The target is a STAS domain-containing protein from Acidihalobacter, and the sequence here may be just one domain of it. Its binding site is a mostly helical surface, where a hydrophobic patch is bordered by charged side chains.

Target sequence: MSAFLVRRDADGILHLQGELVARDLPGFLECLAAELQADVMGNITLDLAELDLLDATAVIGLLERLRGLADSGRTVVVRHAPQNLAHSLYRVGALSHPGLQLVEPREEEPYG

Our starting binder, an 80-residue minibinder: SSKEELTKIVAAVMADFFGEGSENFETFREILEKLGLPAKGAKKVYREIVERELEDLEKNDPKKAKNLKEALEFVESLPD

Structure prediction before any mutation:
């Protein structure tokens, strides 16, 4: 059984779901990349309301991928980011990045 | 973009995990090794995060302050 799901809804929003640890990250990022290749033109909107990042490697890997997408010139809107992801972005100043936006980050900490 | 930015990301994320009480200090070294990142830069950024945040944390969240200081001892022990 998969520990994660990447699901595109009818509005084109990608819902990232599950409990990610380092072991799951390569497969998760591959699924995300496949969904993004199917739509190369528009803003990327991700909904993380049901995603928990359980170890540091998972947080780092997703954060690096989001930054890389924004660097490529697409606007990346991240809704309901778990607090460990959002707080890390604030710490490194990555939210001043022109293509990366947080919308309604979650208030609870999903890690320890 | 650069290894420098990735180093900042690693230090910031590890600071969150250590502040919340993770004792898996070796994860910091392991991640730097896997990503090919020099420890010197990561140590500098982690130290800066702690120095910037510690005064307020000692007042408002002393458990998190204690956790960050304990991890700092491990981080400072890393060879450059």
């Amino acid at each position: 059984m998969s520990a994660f799901l990447v699901r595109r809804d009818a509005d084109g929003i990608l819902h990232l779901q599950g409990e990610l640890v380092a072991r799951d990250l390569p497969g998760f990022l591959e699924c995300l990349a496949a969904e993004l290749q199917a739509d190369v033109m528009g803003n990327i909107t991700l909904d993380l309301a049901e995603l928990d990042l359980l170890d540091a490697t998972a947080v780092i890997g997703l954060l690096e991928r989001l930054r890389g997408l924004a660097d490529s010139g697409r606007t990346v809107v991240v809704r309901h980011a778990p607090q460990n992801l959002a707080h890390s972005l604030y710490r490194v100043g990555a939210l001043s990045h022109p293509g990366l936006q947080l919308v309604e980050p979650r208030e609870e900490e999903p890690y320890g | 973009s650069s290894k420098e930015e990735l180093t900042k990301i690693v230090a910031a994320v590890m600071a969150d995990f250590f502040g919340e009480g993770s004792e898996n200090f070796e994860t910091f070294r392991e991640i730097l090794e896997k990503l090919g990142l020099p420890a010197k830069g990561a140590k500098k950024v982690y130290r800066e995060i702690v120095e910037r945040e510690l005064e307020d944390l000692e007042k408002n969240d002393p458990k998190k302050a204690k956790n960050l200081k304990e991890a700092l001892e491990f981080v400072e022990s890393l060879p450059d």

On the target, A56, V59, I60, L63 and V92 form the patch, with D55, E64, R67, H87 and R91 around it. The binder meets them mainly through its first helix. Every structure and outcome here is computed, a reading of how a model judges the interface, with nothing measured. Each step makes replacements in the best design so far, which we call the reference.

## Step 1: V13W, D16Q, I49W

Binder V13 rests on target A56, V59 and I60. Binder D16 hydrogen-bonds to target H87 and forms a salt bridge with R91, which binder I49 also touches. With all three replaced, the design ranks far lower, and the model cannot place it reliably. Tryptophan may be too bulky and glutamine gives up the charge, but we cannot separate these effects.

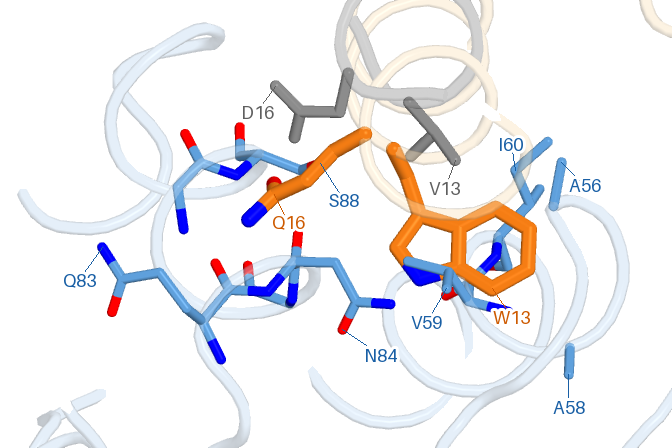
V13W and D16Q, overlaid on the reference pose near target V59, I60 and H87, with old side chains gray, new ones orange and target residues blue. Here and below, any dashes link polar atoms that lie close in one sampled model; a bond that most other predictions lack is treated as absent in the text.

## Step 2: V10L, A15E

In the first helix, V10 leans on target I60, while A15 only grazes target R91. Predicted binding is much weaker, with no dependable pose. A glutamate near an arginine sounds attractive, but any benefit is hidden here. Perhaps the longer leucine crowds I60.

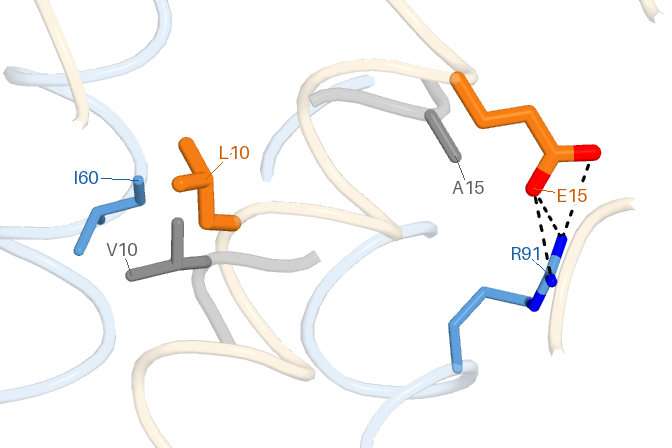
V10L and A15E beside target I60 and R91.

## Step 3: L6F, E20L, E53D

Binder L6 lies against target E64, binder E20 sits near the like charge of target E109, and binder E53 pairs with target R91. This variant is far inferior by the score, and its position is uncertain. Removing a possible repulsion is evidently not enough to carry this combination.

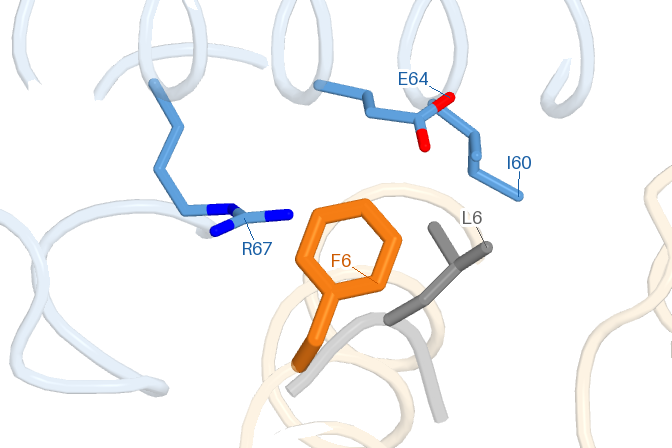
L6F, overlaid on the reference pose, with target I60, E64 and R67.

## Step 4: L6I, E53D

Here are two conservative replacements, at the leucine touching target E64 and the glutamate paired with target R91. Predicted affinity decreases. D53 keeps the salt bridge, but I6 hardly reaches E64. Binder E5 also loses its packing on target R67, and binder A12 its backbone hydrogen bond to R91. Small changes in shape may shift the whole helix.

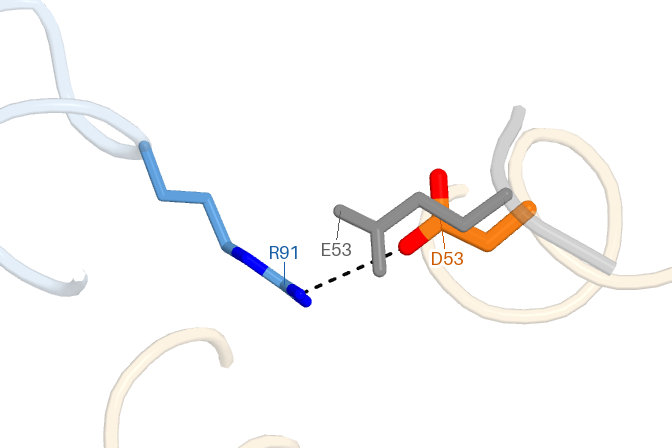
E53D next to target R91.

## Step 5: A15E, F17M

We return to A15, at the fringe of target R91, and add binder F17, whose ring covers target D55, A56 and V59. The pair ranks much lower and yields no trustworthy pose. Flexible methionine may be a poor substitute for a flat ring, though A15E could also contribute.

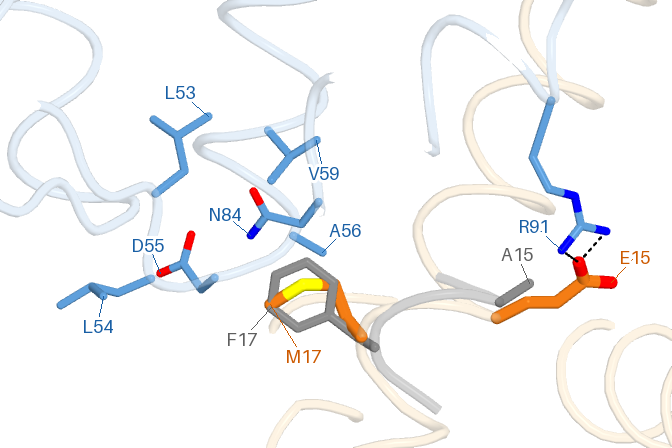
F17M and A15E, with target D55, A56, V59 and R91.

## Step 6: F17H, E53L

These replacements alter the ring over target A56 and V59, and the third helix's salt bridge to target R91. Predicted affinity decreases sharply, and no clear placement emerges. Histidine is smaller and more polar than phenylalanine, and leucine cannot pair with a charge. Either could matter.

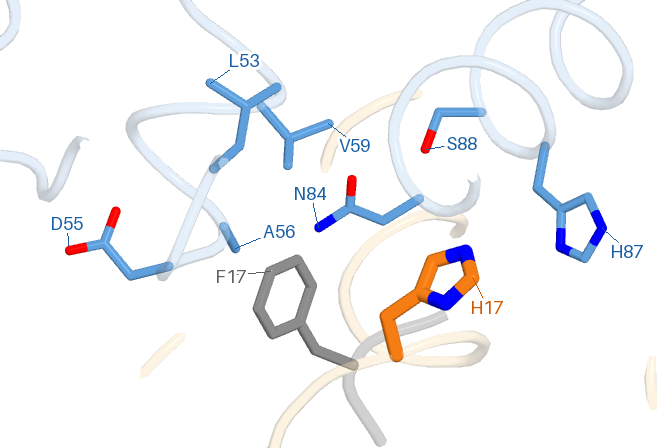
F17H near target D55, A56 and V59.

## Step 7: M14H

Binder M14 only brushes target A56. Changed alone, it leaves the design far inferior by the score, without a reliable pose. So faint a contact does not explain this. Methionine may help pack the binder's own helices.

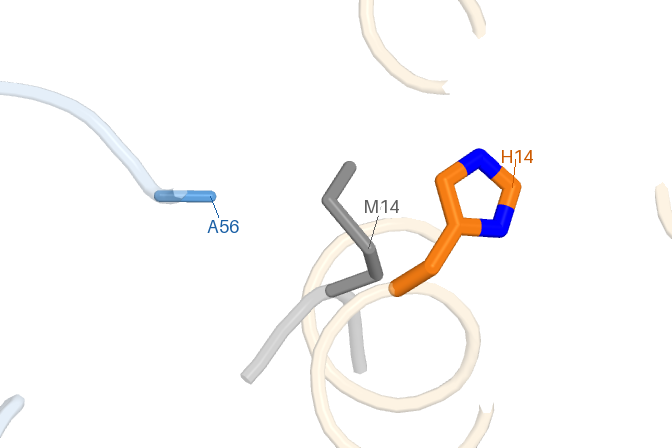
M14H beside target A56.

## Step 8: V10T, F17Q, I31M

Binder V10 and, from the second helix, I31 both touch target I60, while F17 covers target D55, A56 and V59. The variant ranks far lower, and the model finds no convincing arrangement. Threonine and glutamine bring polar groups to a greasy surface, plausibly at a cost.

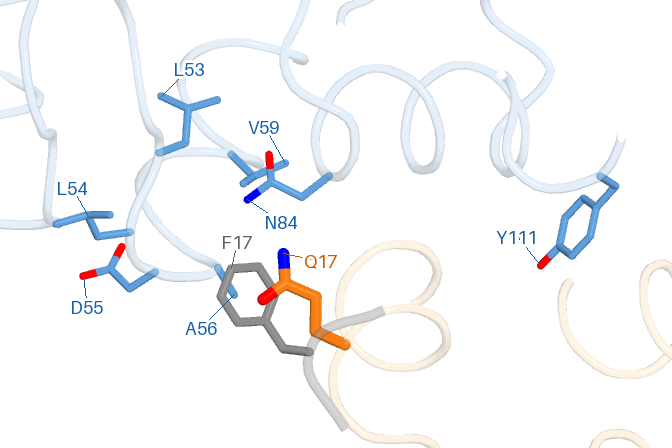
F17Q with target D55, A56, V59 and their neighbours.

## Step 9: I9R, F17W, E20N

Binder I9 nestles against target I60 and L63, F17 lies over target A56 and V59, and E20 is near target E109. Predicted binding becomes much weaker.

Yet new contacts appear. R9 forms a salt bridge with target E64 and touches V92, but also meets the like charge of R67. W17 spreads onto target L54, N84, Y111 and G112, and N20 touches Y111. Meanwhile, position 9 leaves I60 and L63, and binder V13 loses A56. The likely lesson is that gains at the rim cannot repay losses at the centre.

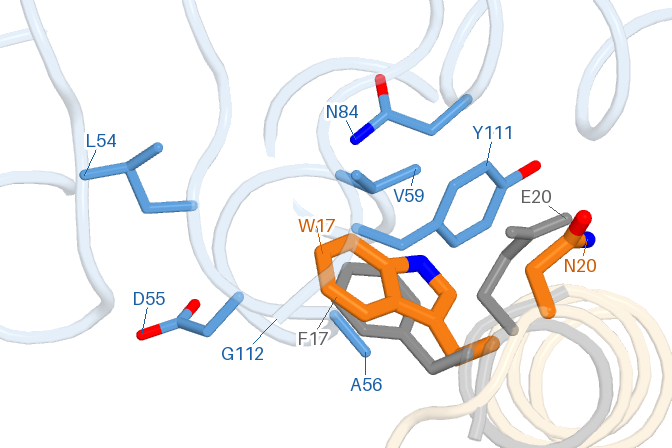
F17W and E20N among target L54, A56, V59, N84 and Y111.

## Step 10: K8L

Binder K8 just skims target V92. With leucine there, predicted affinity increases, and this becomes the reference. L8 now packs against V92, so a nonpolar partner for that valine probably extends the hydrophobic interface. The gain comes even though binder E5 loses its packing on target R67 and approaches the negative D71.

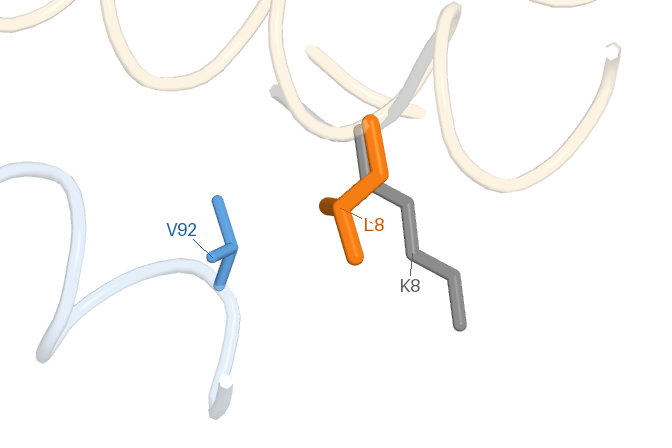
K8L beside target V92.

## Step 11: L35E, Y46F, N60F

Binder L35 is in the second helix, and Y46 and N60 are in the third. None has a lasting contact with the target. The variant is superior by the score, so all three carry forward.

The new residues make no steady contact either. Binder E20 moves away from the like charge of target E108, and binder I31 loses its packing on target I60. The contacts give no clear explanation, though the binder's own fold may benefit.

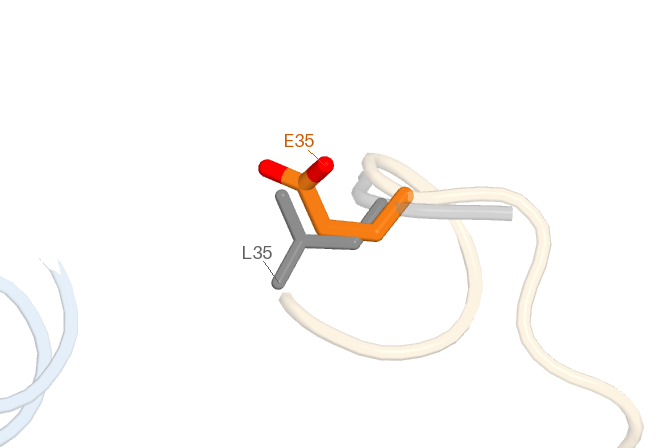
L35E, with no target residue close enough to draw.

## Step 12: M14R, F17L

In this reference, binder M14 rests on target A56, as does F17, which also covers D55 and V59. Predicted affinity decreases steeply, with no settled pose. A charge at 14 and a smaller side chain at 17 could each disturb the packing around A56.

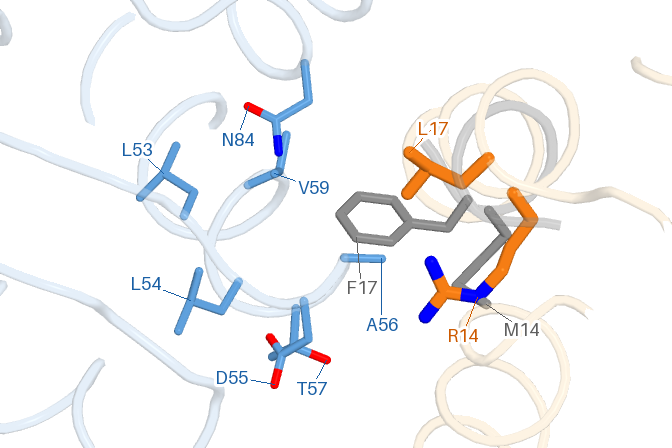
M14R and F17L around target D55, A56, T57 and V59.

## Step 13: S22A

S22 sits in a binder loop, without steady contact with the target. The ranking is essentially unchanged, and we keep the reference. Alanine also stays clear of the target, suggesting that the hydroxyl contributes little.

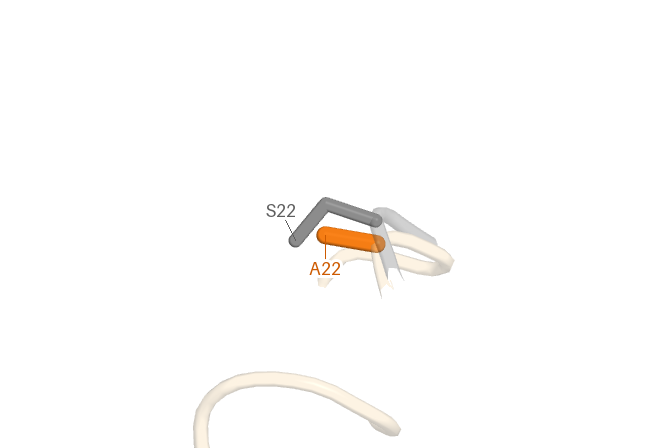
S22A, with no target residue within drawing range.

## Step 14: L6Q, G19A

By now binder L6 only grazes target I60 and E64, and G19, late in the first helix, has no regular target partner. Predicted binding is stronger, and both replacements enter the reference.

Q6 merely brushes E64, and A19 makes no steady contact. Elsewhere, binder I9 gains packing on E64 and M14 on I60. Binder A12 and I49 lose packing on target R91, and E35 nears the like charge of E64. Alanine may steady the helix, and glutamine may suit the polar rim, but neither is tested alone.

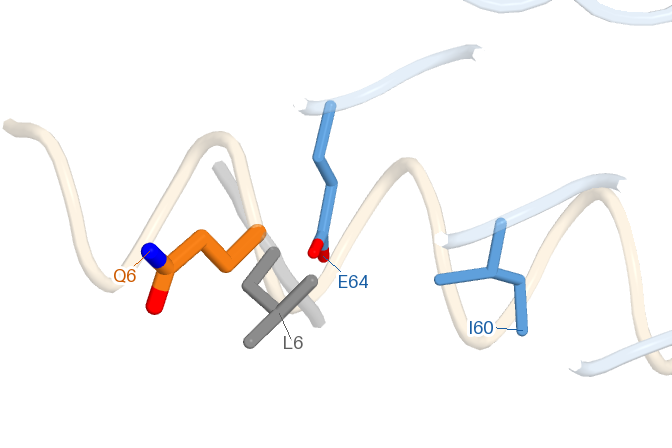
L6Q near target I60 and E64.

## Step 15: F17L, I31Y

Binder F17 now spans target L54, D55, A56 and V59, while I31 lightly touches target T57 and I60. This design ranks far lower. Y31 does pack on T57 and I60, but L17 keeps only A56, and binder M14 loses I60. Leucine seems too small to cover the ring's footprint, although the tyrosine may share responsibility.

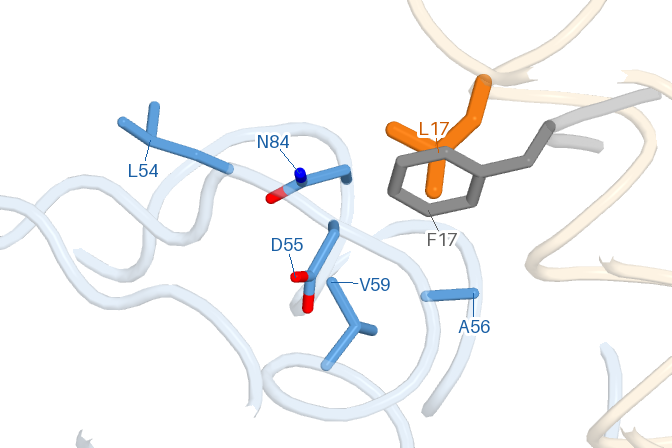
F17L with target L54, D55, A56, V59 and N84.

## Step 16: A15Y, T27Y

Two small binder residues sit at the margins, A15 just reaching target R91 and T27 just reaching target T57. With tyrosines there, predicted binding is far weaker and the pose is unresolved. One or both sites may lack room for a large ring.

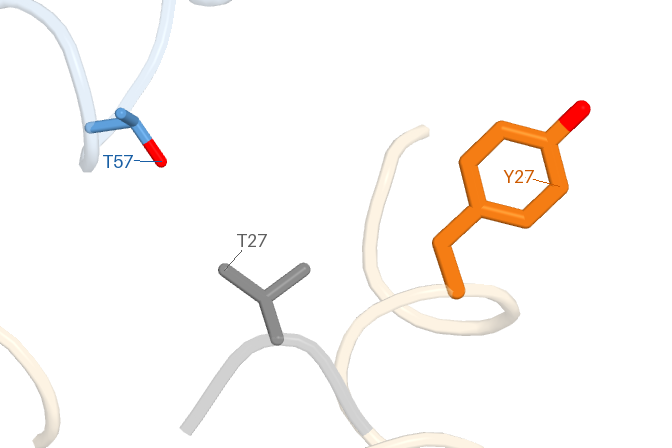
T27Y, overlaid on the reference pose, beside target T57.

## Step 17: E5D

Binder E5 forms a salt bridge with target R67 but lies near the negative D71. Predicted affinity holds about level, so the reference stays. The shorter D5 keeps the bridge and avoids D71, yet that relief brings no clear gain. Either acid appears to serve.

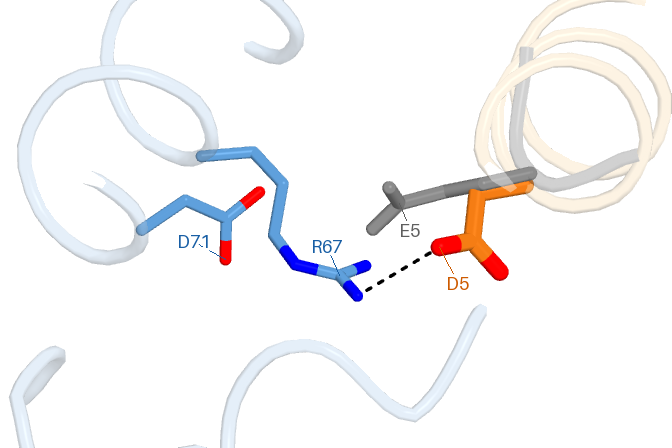
E5D with target R67 and D71.

## Step 18: F17L

Now the ring over target L54, D55, A56 and V59 is replaced on its own. The result is far inferior by the score. L17 again holds only A56. Binder M14 loses target I60, and binder E23 loses both its packing on A56 and its hydrogen bond to that residue's backbone. This replacement alone is enough for a large drop, probably because the ring also keeps neighbouring contacts in place.

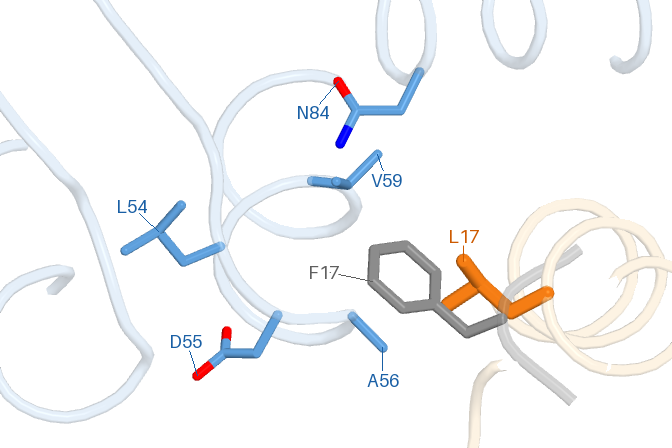
F17L alongside target L54, D55, A56, V59 and N84.

## What this target wants

The best design overall comes from step 14 and carries L6Q, K8L, G19A, L35E, Y46F and N60F. It ranks far higher than the start, and its interface is predicted with confidence.

Final sequence: SSKEEQTLIVAAVMADFFAEGSENFETFREILEKEGLPAKGAKKVFREIVERELEDLEKFDPKKAKNLKEALEFVESLPD

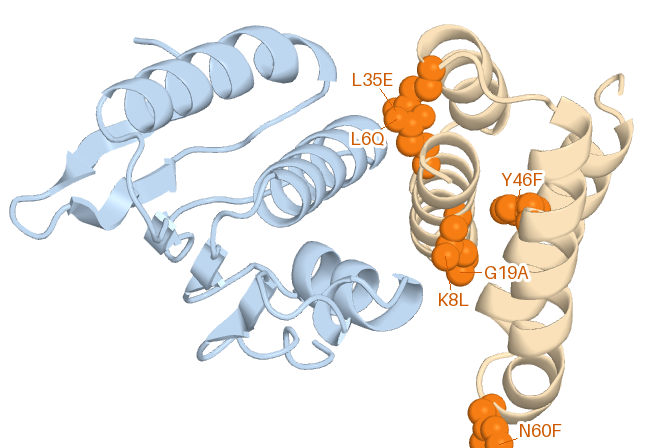
The final complex, with the target pale blue, the binder pale orange and side chains that differ from the start as orange spheres.

The predictions favor a hydrophobic stripe along the binder's first helix. I9, V10, V13 and M14 together cover target A56, V59, I60 and L63, and L8 extends the stripe to V92. Position 17 wants phenylalanine, as every variant replacing it ranks far lower, though only leucine is tested alone.

Around that stripe, the favored design places acids opposite the target's arginines: glutamate or aspartate at 5 for R67, and D16 and E53 for R91. Hydrogen bonds complete the rim, from binder D16 to H87, from the binder's A12 backbone to R91, and from binder E23 to the backbone of A56.

The predictions argue against shrinking F17 or putting histidine at 14. More tentatively, since those replacements come in groups, they discourage polar or charged residues in the stripe and large rings at 13, 15 or 27. Above all, they favor preserving the central fit over collecting extra contacts at its edges.